Antibody variants against a Bacillales post-transcriptional regulator

The target, a post-transcriptional regulator from Bacillales (residues unprefixed): MDMEGMSTAQLDENIQMMCNSKAEEFRLIGYENVTGKDIWNCVGSRYDKEGEPSLHKLVNDILSLKVTAFMNFMTISAYKGSTFD

The starting antibody Fv (H: for heavy, L: for light, each chain numbered sequentially): VH: QVQLVQSGAEVKKPGSSVKVSCKASGGSFSNYPINWVRQAPGQGLEWMGGILAIRDKINYAQKFQGRVTITADKSTSTAYMELSSLRSEDTAVYYCARDLHPKIFSWGGMGVWGQGTTVTVSS VL: QSVLTQPPSASGTPGQRVTISCSGSSSNFDFYNINWYQQLPGTAPKLLIYDDNKRPSGVPDRFSGSKSGTSASLAISGLQSEDEADYYCAATGVIKPDIVFGGGIKLTVL

The two are predicted to dock like this:
């Protein structure tokens, strides 16, 4: 019920909570400065090219995110964020 | 390099509708969010909604839900905003703006702006 | 419904650094992207900062953005007379777009 039948605001809040929980998981294994927004930026960035996911795909992508994939994303994003154009 | 050219000024009576066009040229259109922002005289900026044409994804500001319709024609690289049931407080400059980057979720990095369309609603 | 609060005005002298603030009221402020716009009189807004702290091509590096807690800041160093304008912060959700503008701040350069 939590994912179906929810208002748009409730869905956003639940996705944020899932991202925050994943960030806490990564912090507990030693990656101290990870935020829920960092998790979302990682998971959500793929959809800009692949297209909007179903709700179930989005949830699974957050829950199944591996720390190695996340850390690779963070490394690449830091490089792109300092571009000299 | 990309430019947004909007339709001309409109004078409207209360209760009517206005439809503003926004044509993109010199750059990509359909995979970038196109947002609509208005500014009443002497007032701040107000987001009305936007469209990502390649996905037919439309988002409206809650304040305008039910009165605004945003559409796009990919073949002409033109976005449209129609505001119905006009009131005097809808008198404003209406801007279209294209986001700097193609995004599905995180809209609002509006790097390219149209020239604005003045809509005057008077009885 | 997020609300962004900006002071109505600020001032500075040429060559100085000025910081313009933008305050949110929501506990999920961290999840928003904060963008900053400059608007000269009679013109469309111009994007200065996107995604909290990134500059578009062509924006001088004397403009910088930051975000902490429930507040975001635009810093302008080496203040110039042409920086006299209205400045708006905007917050957008990262999951569902819901763009909210601050009320704007008029920056006067002495």
């Amino acid at each position: 019920m939590d994912m179906e039948g929810m208002s748009t605001a409730q869905l956003d809040e639940n996705i944020q909570m899932m991202c925050n929980s994943k960030a806490e998981e990564f912090r507990l294994i030693g990656y101290e400065n990870v935020t829920g927004k960092d998790i979302w930026n990682c998971v959500g960035s793929r959809y800009d090219k692949e297209g909007e996911p179903s709700l179930h795909k989005l949830v699974n992508d957050i829950l199944s995110l591996k720390v190695t994939a996340f850390m690779n994303f963070m490394t690449i994003s830091a490089y792109k964020g300092s571009t000299f154009d | 390099q990309v430019q947004l050219v909007q339709s001309g000024a409109e004078v409207k009576k209360p209760g009517s509708s206005v439809k503003v066009s926004c044509k993109a040229s010199g750059g990509s259109f359909s995979n970038y969010p196109i947002n609509w922002v208005r500014q009443a005289p002497g007032q701040g900026l107000e987001w009305m909604g936007g469209i990502l044409a390649i996905r037919d994804k439309i988002n409206y500001a809650q304040k305008f839900q039910g009165r605004v319709t945003i559409t796009a024609d990919k073949s002409t690289s033109t976005a449209y905003m129609e505001l119905s049931s006009l009131r005097s407080e809808d008198t404003a400059v209406y801007y279209c703006a294209r986001d700097l980057h193609p995004k599905i979720f995180s809209w609002g990095g509006m790097g390219v702006w149209g020239q604005g369309t003045t809509v005057t609603v008077s009885s | 419904q997020s609300v962004l609060t900006q002071p109505p005005s600020a001032s500075g002298t040429p060559g100085q650094r000025v910081t313009i603030s933008c305050s949110g009221s929501s506990s999920n402020f961290d999840f928003y992207n904060i963008n900053w716009y400059q608007q000269l009189p009679g013109t469309a807004p111009k994007l200065l900062i996107y995604d909290d702290n990134k500059r578009p091509s062509g924006v001088p590096d004397r403009f910088s953005g930051s975000k902490s807690g429930t507040s975001a800041s635009l810093a302008i160093s080496g203040l110039q007379s042409e920086d006299e304008a209205d400045y708006y912060c905007a917050a957008t959700g990262v999951i569902k777009p819901d763009i909210v503008f601050g009320g704007g701040i008029k920056l006067t350069v002495l």

All structures and outcomes here are computed predictions, unconfirmed by experiment.

1. Q: Should leucine in place of L:Phe31 bind worse than the starting design? A: No, predicted binding is about the same. The ring lies against Gln16, Cys19, Asn20, Gly36 and Lys37, while leucine reaches Ile15, Gln16 and Lys37. New contacts from L:Ser27 and L:Asn28 may compensate. The start remains the running best.

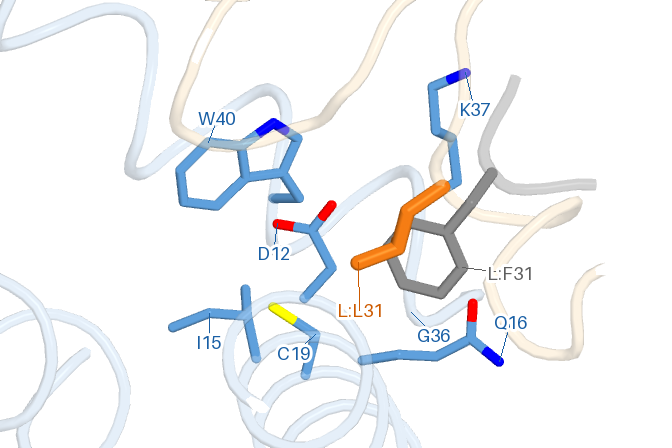
Leucine in place of L:Phe31 near Gln16 and Lys37, with the old side chain gray, the new orange and target residues blue. Each close-up shows one of several predicted models, with close polar atoms joined by dashes; a bond that most other predictions lack is treated as absent in the text.

2. Q: Is binding impaired by histidine in place of H:Arg55 and serine in place of H:Asp99? A: No, it is predicted to be enhanced, and both changes carry forward. Arginine only skims Lys49 through Gly51, whereas histidine rests on Gly51 and hydrogen-bonds to the Asp48 backbone. Position H:99 has no steady target contact either way. The compact ring may fit better, but neither change is tested alone.

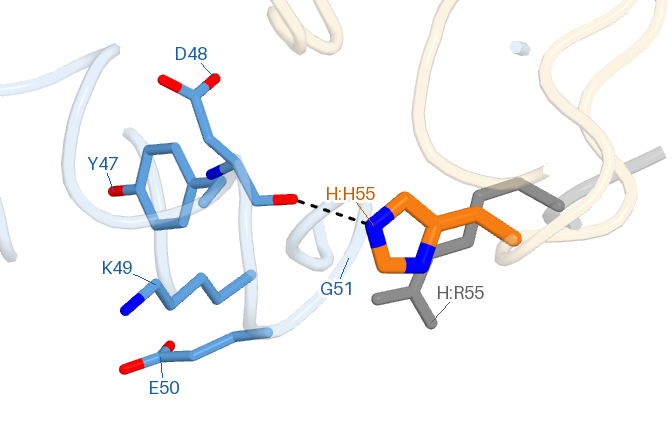
Histidine in place of H:Arg55, with Asp48 and Gly51.

3. Q: With glycine in place of L:Asp30 and leucine in place of L:Ile95, does the antibody hold on as well? A: Yes, just as well in the prediction, so the running best stays. Glycine, like aspartate, only grazes Lys37. Leucine keeps isoleucine's contacts with Leu11, Asp12, Ile15 and Trp40, suggesting that this patch accepts either hydrophobic shape.

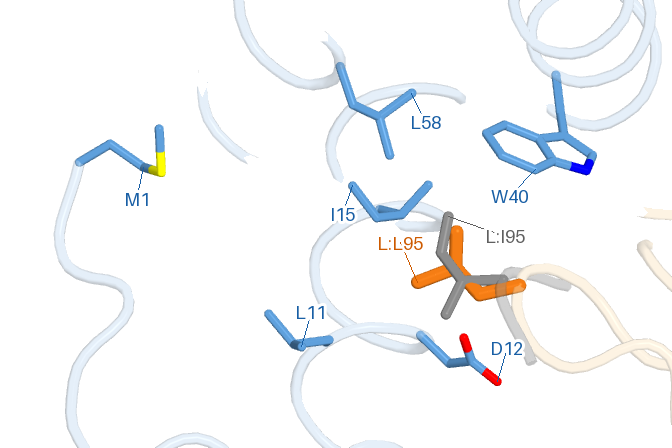
Leucine in place of L:Ile95, with Leu11, Ile15 and Trp40.

4. Q: If only improvements fit the budget, do aspartate in place of L:Thr92 and leucine in place of L:Gly93 qualify? A: They qualify: predicted binding rises, and both join the running best. Neither original residue steadily touches the target, and of the new ones only leucine brushes Asp12 and Gln16. The effect may be indirect, through the loop's shape. L:Val94 trades Gln16 for Lys37 and gains a backbone hydrogen bond with Trp40, while L:Ile95 gains Gln16 but loses Leu11 and its hydrogen bond with Asp12.

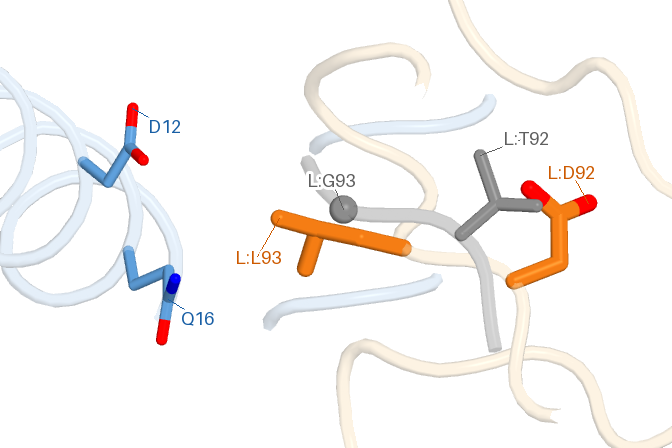
Aspartate in place of L:Thr92 and leucine in place of L:Gly93, with Asp12 and Gln16.

5. Q: Do phenylalanine in place of H:Ile104 and tyrosine in place of L:Asp30 reduce affinity? A: Yes, predicted affinity falls, and the pair is dropped. Phenylalanine keeps the backbone hydrogen bond with Asp48 but loses isoleucine's packing against that residue. Tyrosine adds a hydrogen bond to Asn20 and leans on Thr35 and Lys37, yet L:Val94 loses Lys37 and L:Ile95 loses Gln16. Either ring could be disturbing the fit.

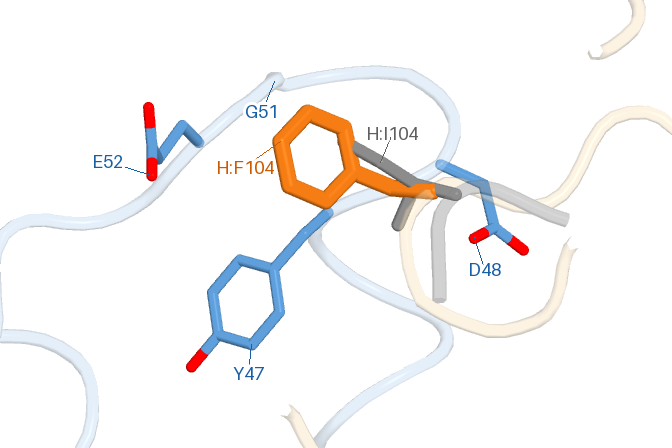
Phenylalanine in place of H:Ile104, with Tyr47, Asp48 and Glu52.

6. Q: Should asparagine in place of H:Lys103 and tyrosine in place of L:Ile95 bind worse than the running best? A: No, expected binding is similar, and neither is kept. Position H:103 makes only glancing contact with Asp48 either way. Tyrosine covers the same patch as isoleucine and hydrogen-bonds to Gln16, but L:Asn28 loses its hold there, perhaps cancelling any benefit.

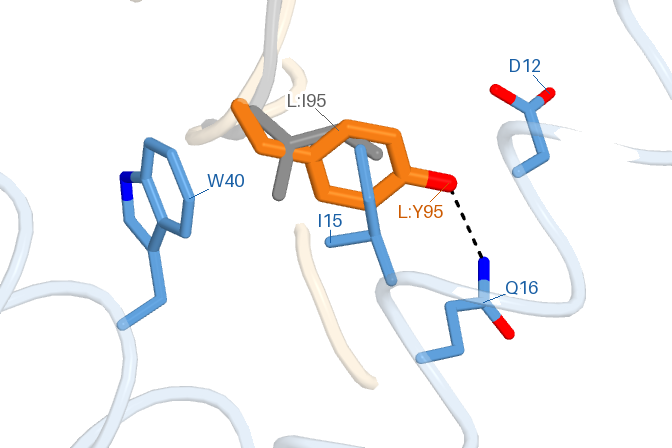
Tyrosine in place of L:Ile95, with Ile15, Gln16 and Trp40.

7. Q: Is binding impaired by leucine in place of H:His55 and arginine in place of H:Ile104? A: Yes, modelled binding is severely impaired, and both are discarded. Leucine loses histidine's hydrogen bond to Asp48 and its Gly51 contact. Arginine bonds to the backbone of Tyr47 and Asp48 but gives up isoleucine's packing against Tyr47, Gly51 and Glu52. Both losses plausibly contribute.

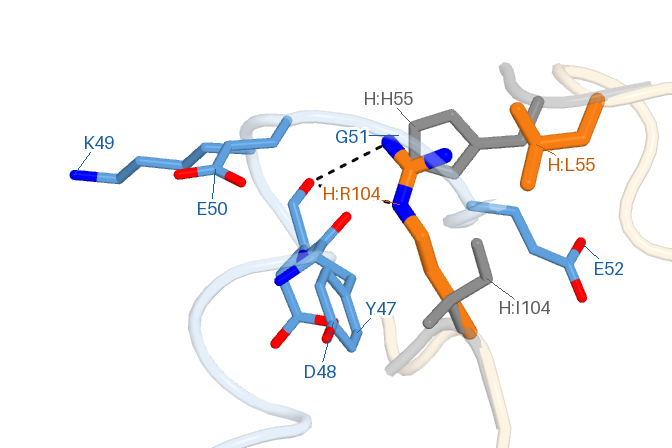
Leucine in place of H:His55 and arginine in place of H:Ile104, with Tyr47 through Glu52.

8. Q: With tryptophan in place of L:Val94, does the antibody hold on as well? A: No, it is predicted to hold less well, so valine stays. Valine sits against Lys37 and Trp40, with a backbone hydrogen bond to the latter. Tryptophan meets Ile15, Gln16 and Trp40 without that bond, and L:Lys96 loses its salt bridge to Asp12. The added bulk probably unsettles the loop.

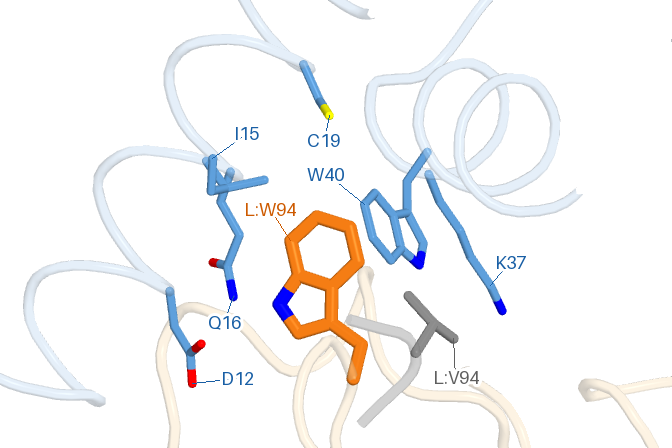
Tryptophan in place of L:Val94, with Ile15, Lys37 and Trp40.

9. Q: Does tyrosine in place of H:Phe105 qualify as an improvement worth paying for? A: It doesn't; predicted binding is flat, and phenylalanine stays. Phenylalanine touches Trp40, Tyr47, Glu52 and Pro53, while tyrosine retains Trp40 and Glu52. An aromatic ring there may be enough.

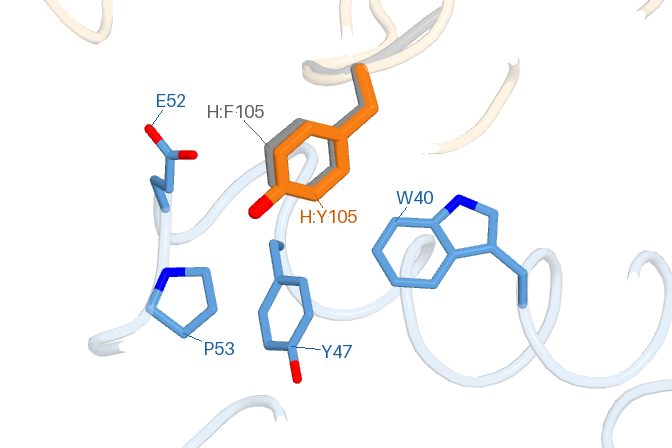
Tyrosine in place of H:Phe105, with Trp40, Tyr47, Glu52 and Pro53.

10. Q: Do asparagine in place of H:His101 and lysine in place of H:Phe105 reduce affinity? A: Yes, computed affinity drops, and the running best stands. Asparagine loses only a faint contact with Ser82. Lysine still meets Trp40 and forms a salt bridge with Glu52, but leaves Tyr47 and Pro53. The charge pair apparently cannot replace the ring's broad nonpolar surface.

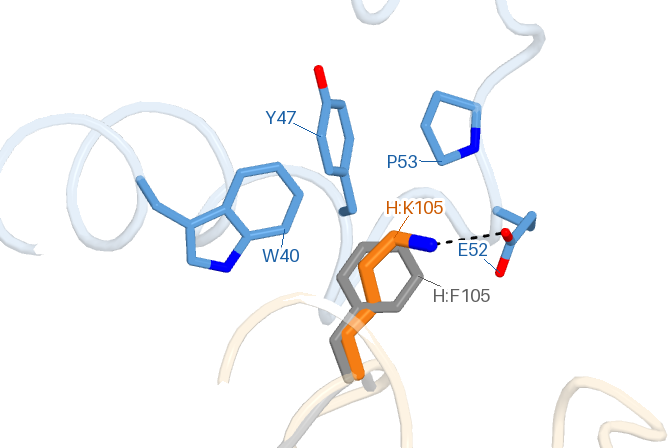
Lysine in place of H:Phe105, with Trp40 and Glu52.

11. Q: Should asparagine in place of H:His101 and tryptophan in place of H:Phe105 bind worse than the running best? A: No, predicted binding is about equal, and neither is adopted. Asparagine brushes Ser82 and Thr83, while tryptophan keeps phenylalanine's partners and adds Gly44. Since trial 10 has the same asparagine, its decline points to lysine.

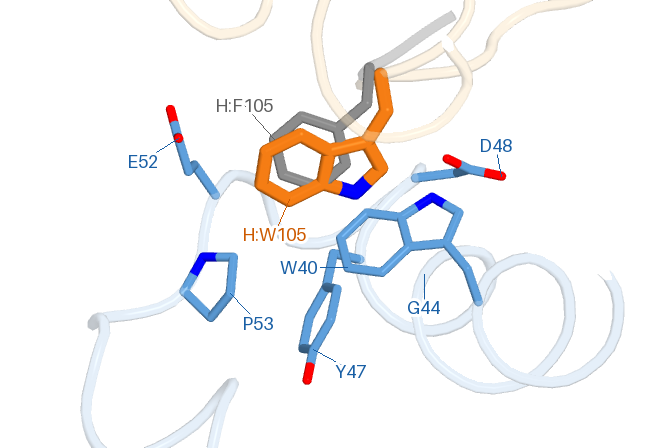
Tryptophan in place of H:Phe105, with Trp40, Gly44 and Tyr47.

12. Q: Is binding impaired by serine in place of L:Phe31 and phenylalanine in place of L:Val94? A: Yes, predicted binding suffers greatly, and both are rejected. Serine hydrogen-bonds to Gln16 but abandons Cys19, Asn20, Gly36 and Lys37. The new phenylalanine keeps the Trp40 backbone bond but exchanges Lys37 for Ile15, Gln16 and Cys19. Lost nonpolar cover and added bulk may both cost.

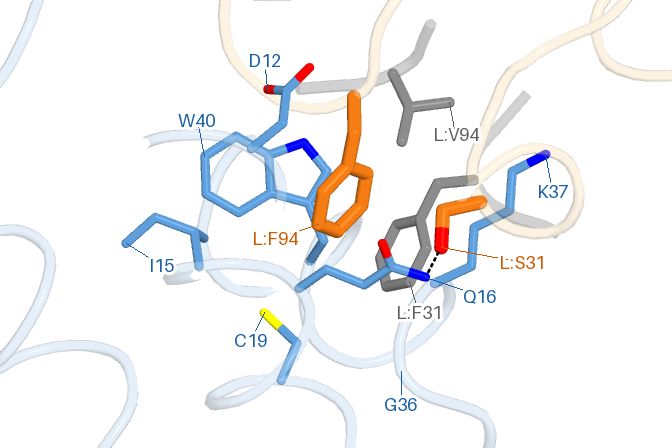
Serine in place of L:Phe31 and phenylalanine in place of L:Val94, with Gln16, Cys19 and Trp40.

13. Q: With tryptophan in place of L:Tyr32 and aspartate in place of L:Ile95, does the antibody hold on as well? A: No, its modelled hold is far weaker, and neither is kept. Position L:32 retains its backbone hydrogen bond with Lys37. Aspartate loses isoleucine's packing against Asp12, Ile15, Gln16 and Trp40. A carboxylate likely suits this hydrophobic patch poorly, especially beside Asp12, though it is not tested alone.

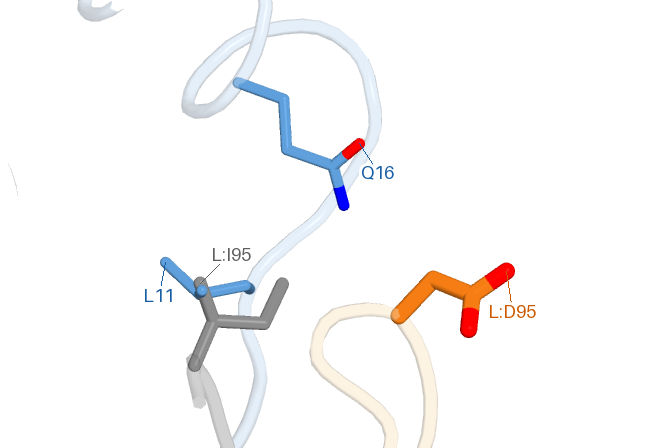
Aspartate in place of L:Ile95, with Leu11 and Gln16 and the old binder overlaid on the new pose.

14. Q: Do alanine in place of H:His101 and serine in place of L:Asn28 qualify as an improvement? A: They don't; computed binding is level, and the running best is unchanged. Alanine sheds the marginal Ser82 contact. Serine loses asparagine's packing against Gln16 but preserves the hydrogen bond, which may suffice.

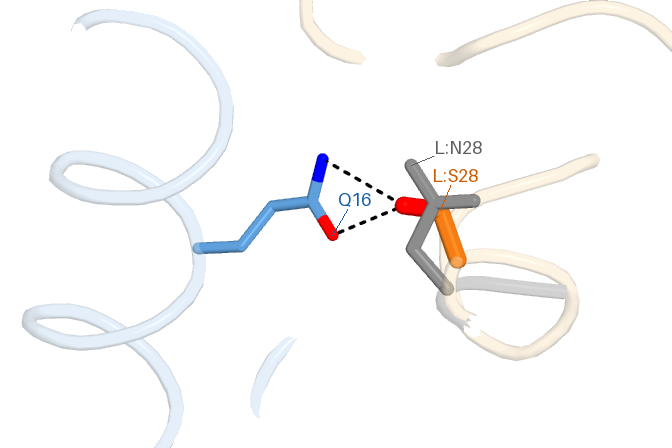
Serine in place of L:Asn28, with Gln16.

15. Q: Does arginine in place of L:Lys96 reduce affinity? A: No, it raises predicted affinity and enters the running best. Both residues form a salt bridge with Asp12, but lysine lies against Asp12 itself and arginine against Thr8. Its longer reach and flat guanidinium group may let it engage both along the helix.

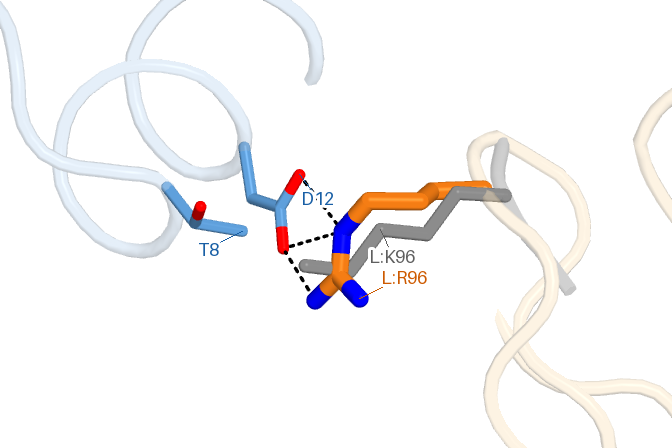
Arginine in place of L:Lys96, with Thr8 and Asp12.

16. Q: Should aspartate in place of L:Val94 and arginine in place of L:Ile95 bind worse than the running best? A: Yes, far worse by prediction, so both are dropped. Aspartate still touches Trp40 but loses the backbone bond and the Lys37 contact. Arginine keeps Ile15 and Trp40, loses Gln16 and pairs with Asp12. That salt bridge probably cannot repay the cost of putting charges against a nonpolar surface.

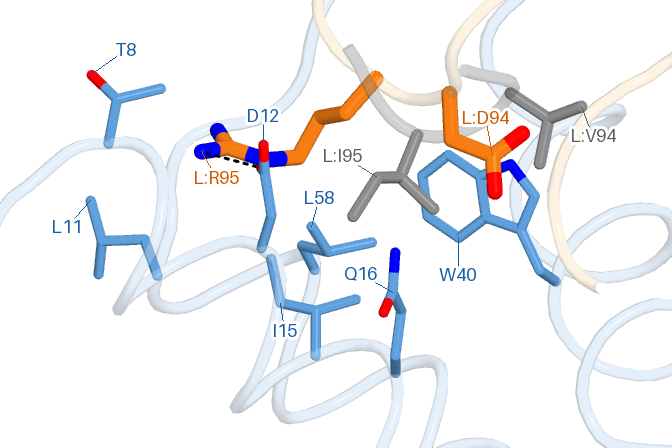
Aspartate in place of L:Val94 and arginine in place of L:Ile95, with Asp12, Ile15 and Trp40.

The overall best comes from trial 15 and carries H:His55, H:Ser99, L:Asp92, L:Leu93 and L:Arg96. It is predicted to bind far better than the start, with a confidently modelled interface. Its sequence: VH: QVQLVQSGAEVKKPGSSVKVSCKASGGSFSNYPINWVRQAPGQGLEWMGGILAIHDKINYAQKFQGRVTITADKSTSTAYMELSSLRSEDTAVYYCARSLHPKIFSWGGMGVWGQGTTVTVSS VL: QSVLTQPPSASGTPGQRVTISCSGSSSNFDFYNINWYQQLPGTAPKLLIYDDNKRPSGVPDRFSGSKSGTSASLAISGLQSEDEADYYCAADLVIRPDIVFGGGIKLTVL

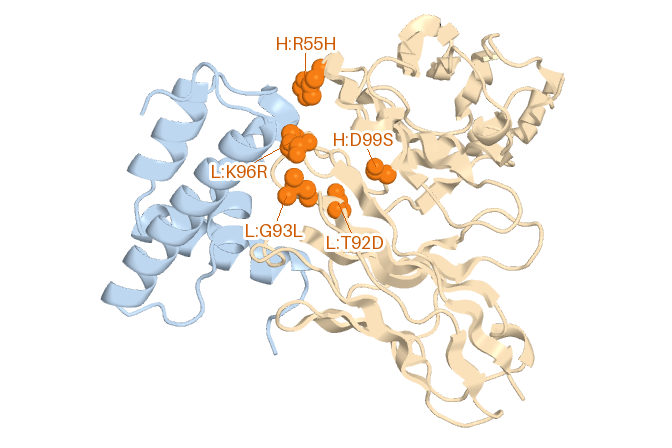
The final complex, with the target pale blue, the binder pale orange and side chains that differ from the start as orange spheres.

On the heavy chain, the predictions favor an aromatic ring at H:105 against Trp40 and Glu52, with H:Ile104 and H:His55 combining close packing and hydrogen bonds around Asp48 and Gly51. On the light chain, they favor a hydrophobic residue at L:31, compact valine at L:94, isoleucine, leucine or tyrosine at L:95 over Ile15 and Trp40, and arginine at L:96 facing Asp12. The pair L:Asp92 and L:Leu93 appears to help indirectly. Salt bridges from H:Lys57 to Glu52 and L:Asp52 to Lys37 are also present, though untested.

The predictions disfavor lysine at H:105 and bulky rings at L:94. They also disfavor variants with charges at L:94 or L:95, serine at L:31 or larger residues at H:104, although these all come paired with other changes. In these models, a new salt bridge does not make up for the loss of a well-placed hydrophobic side chain.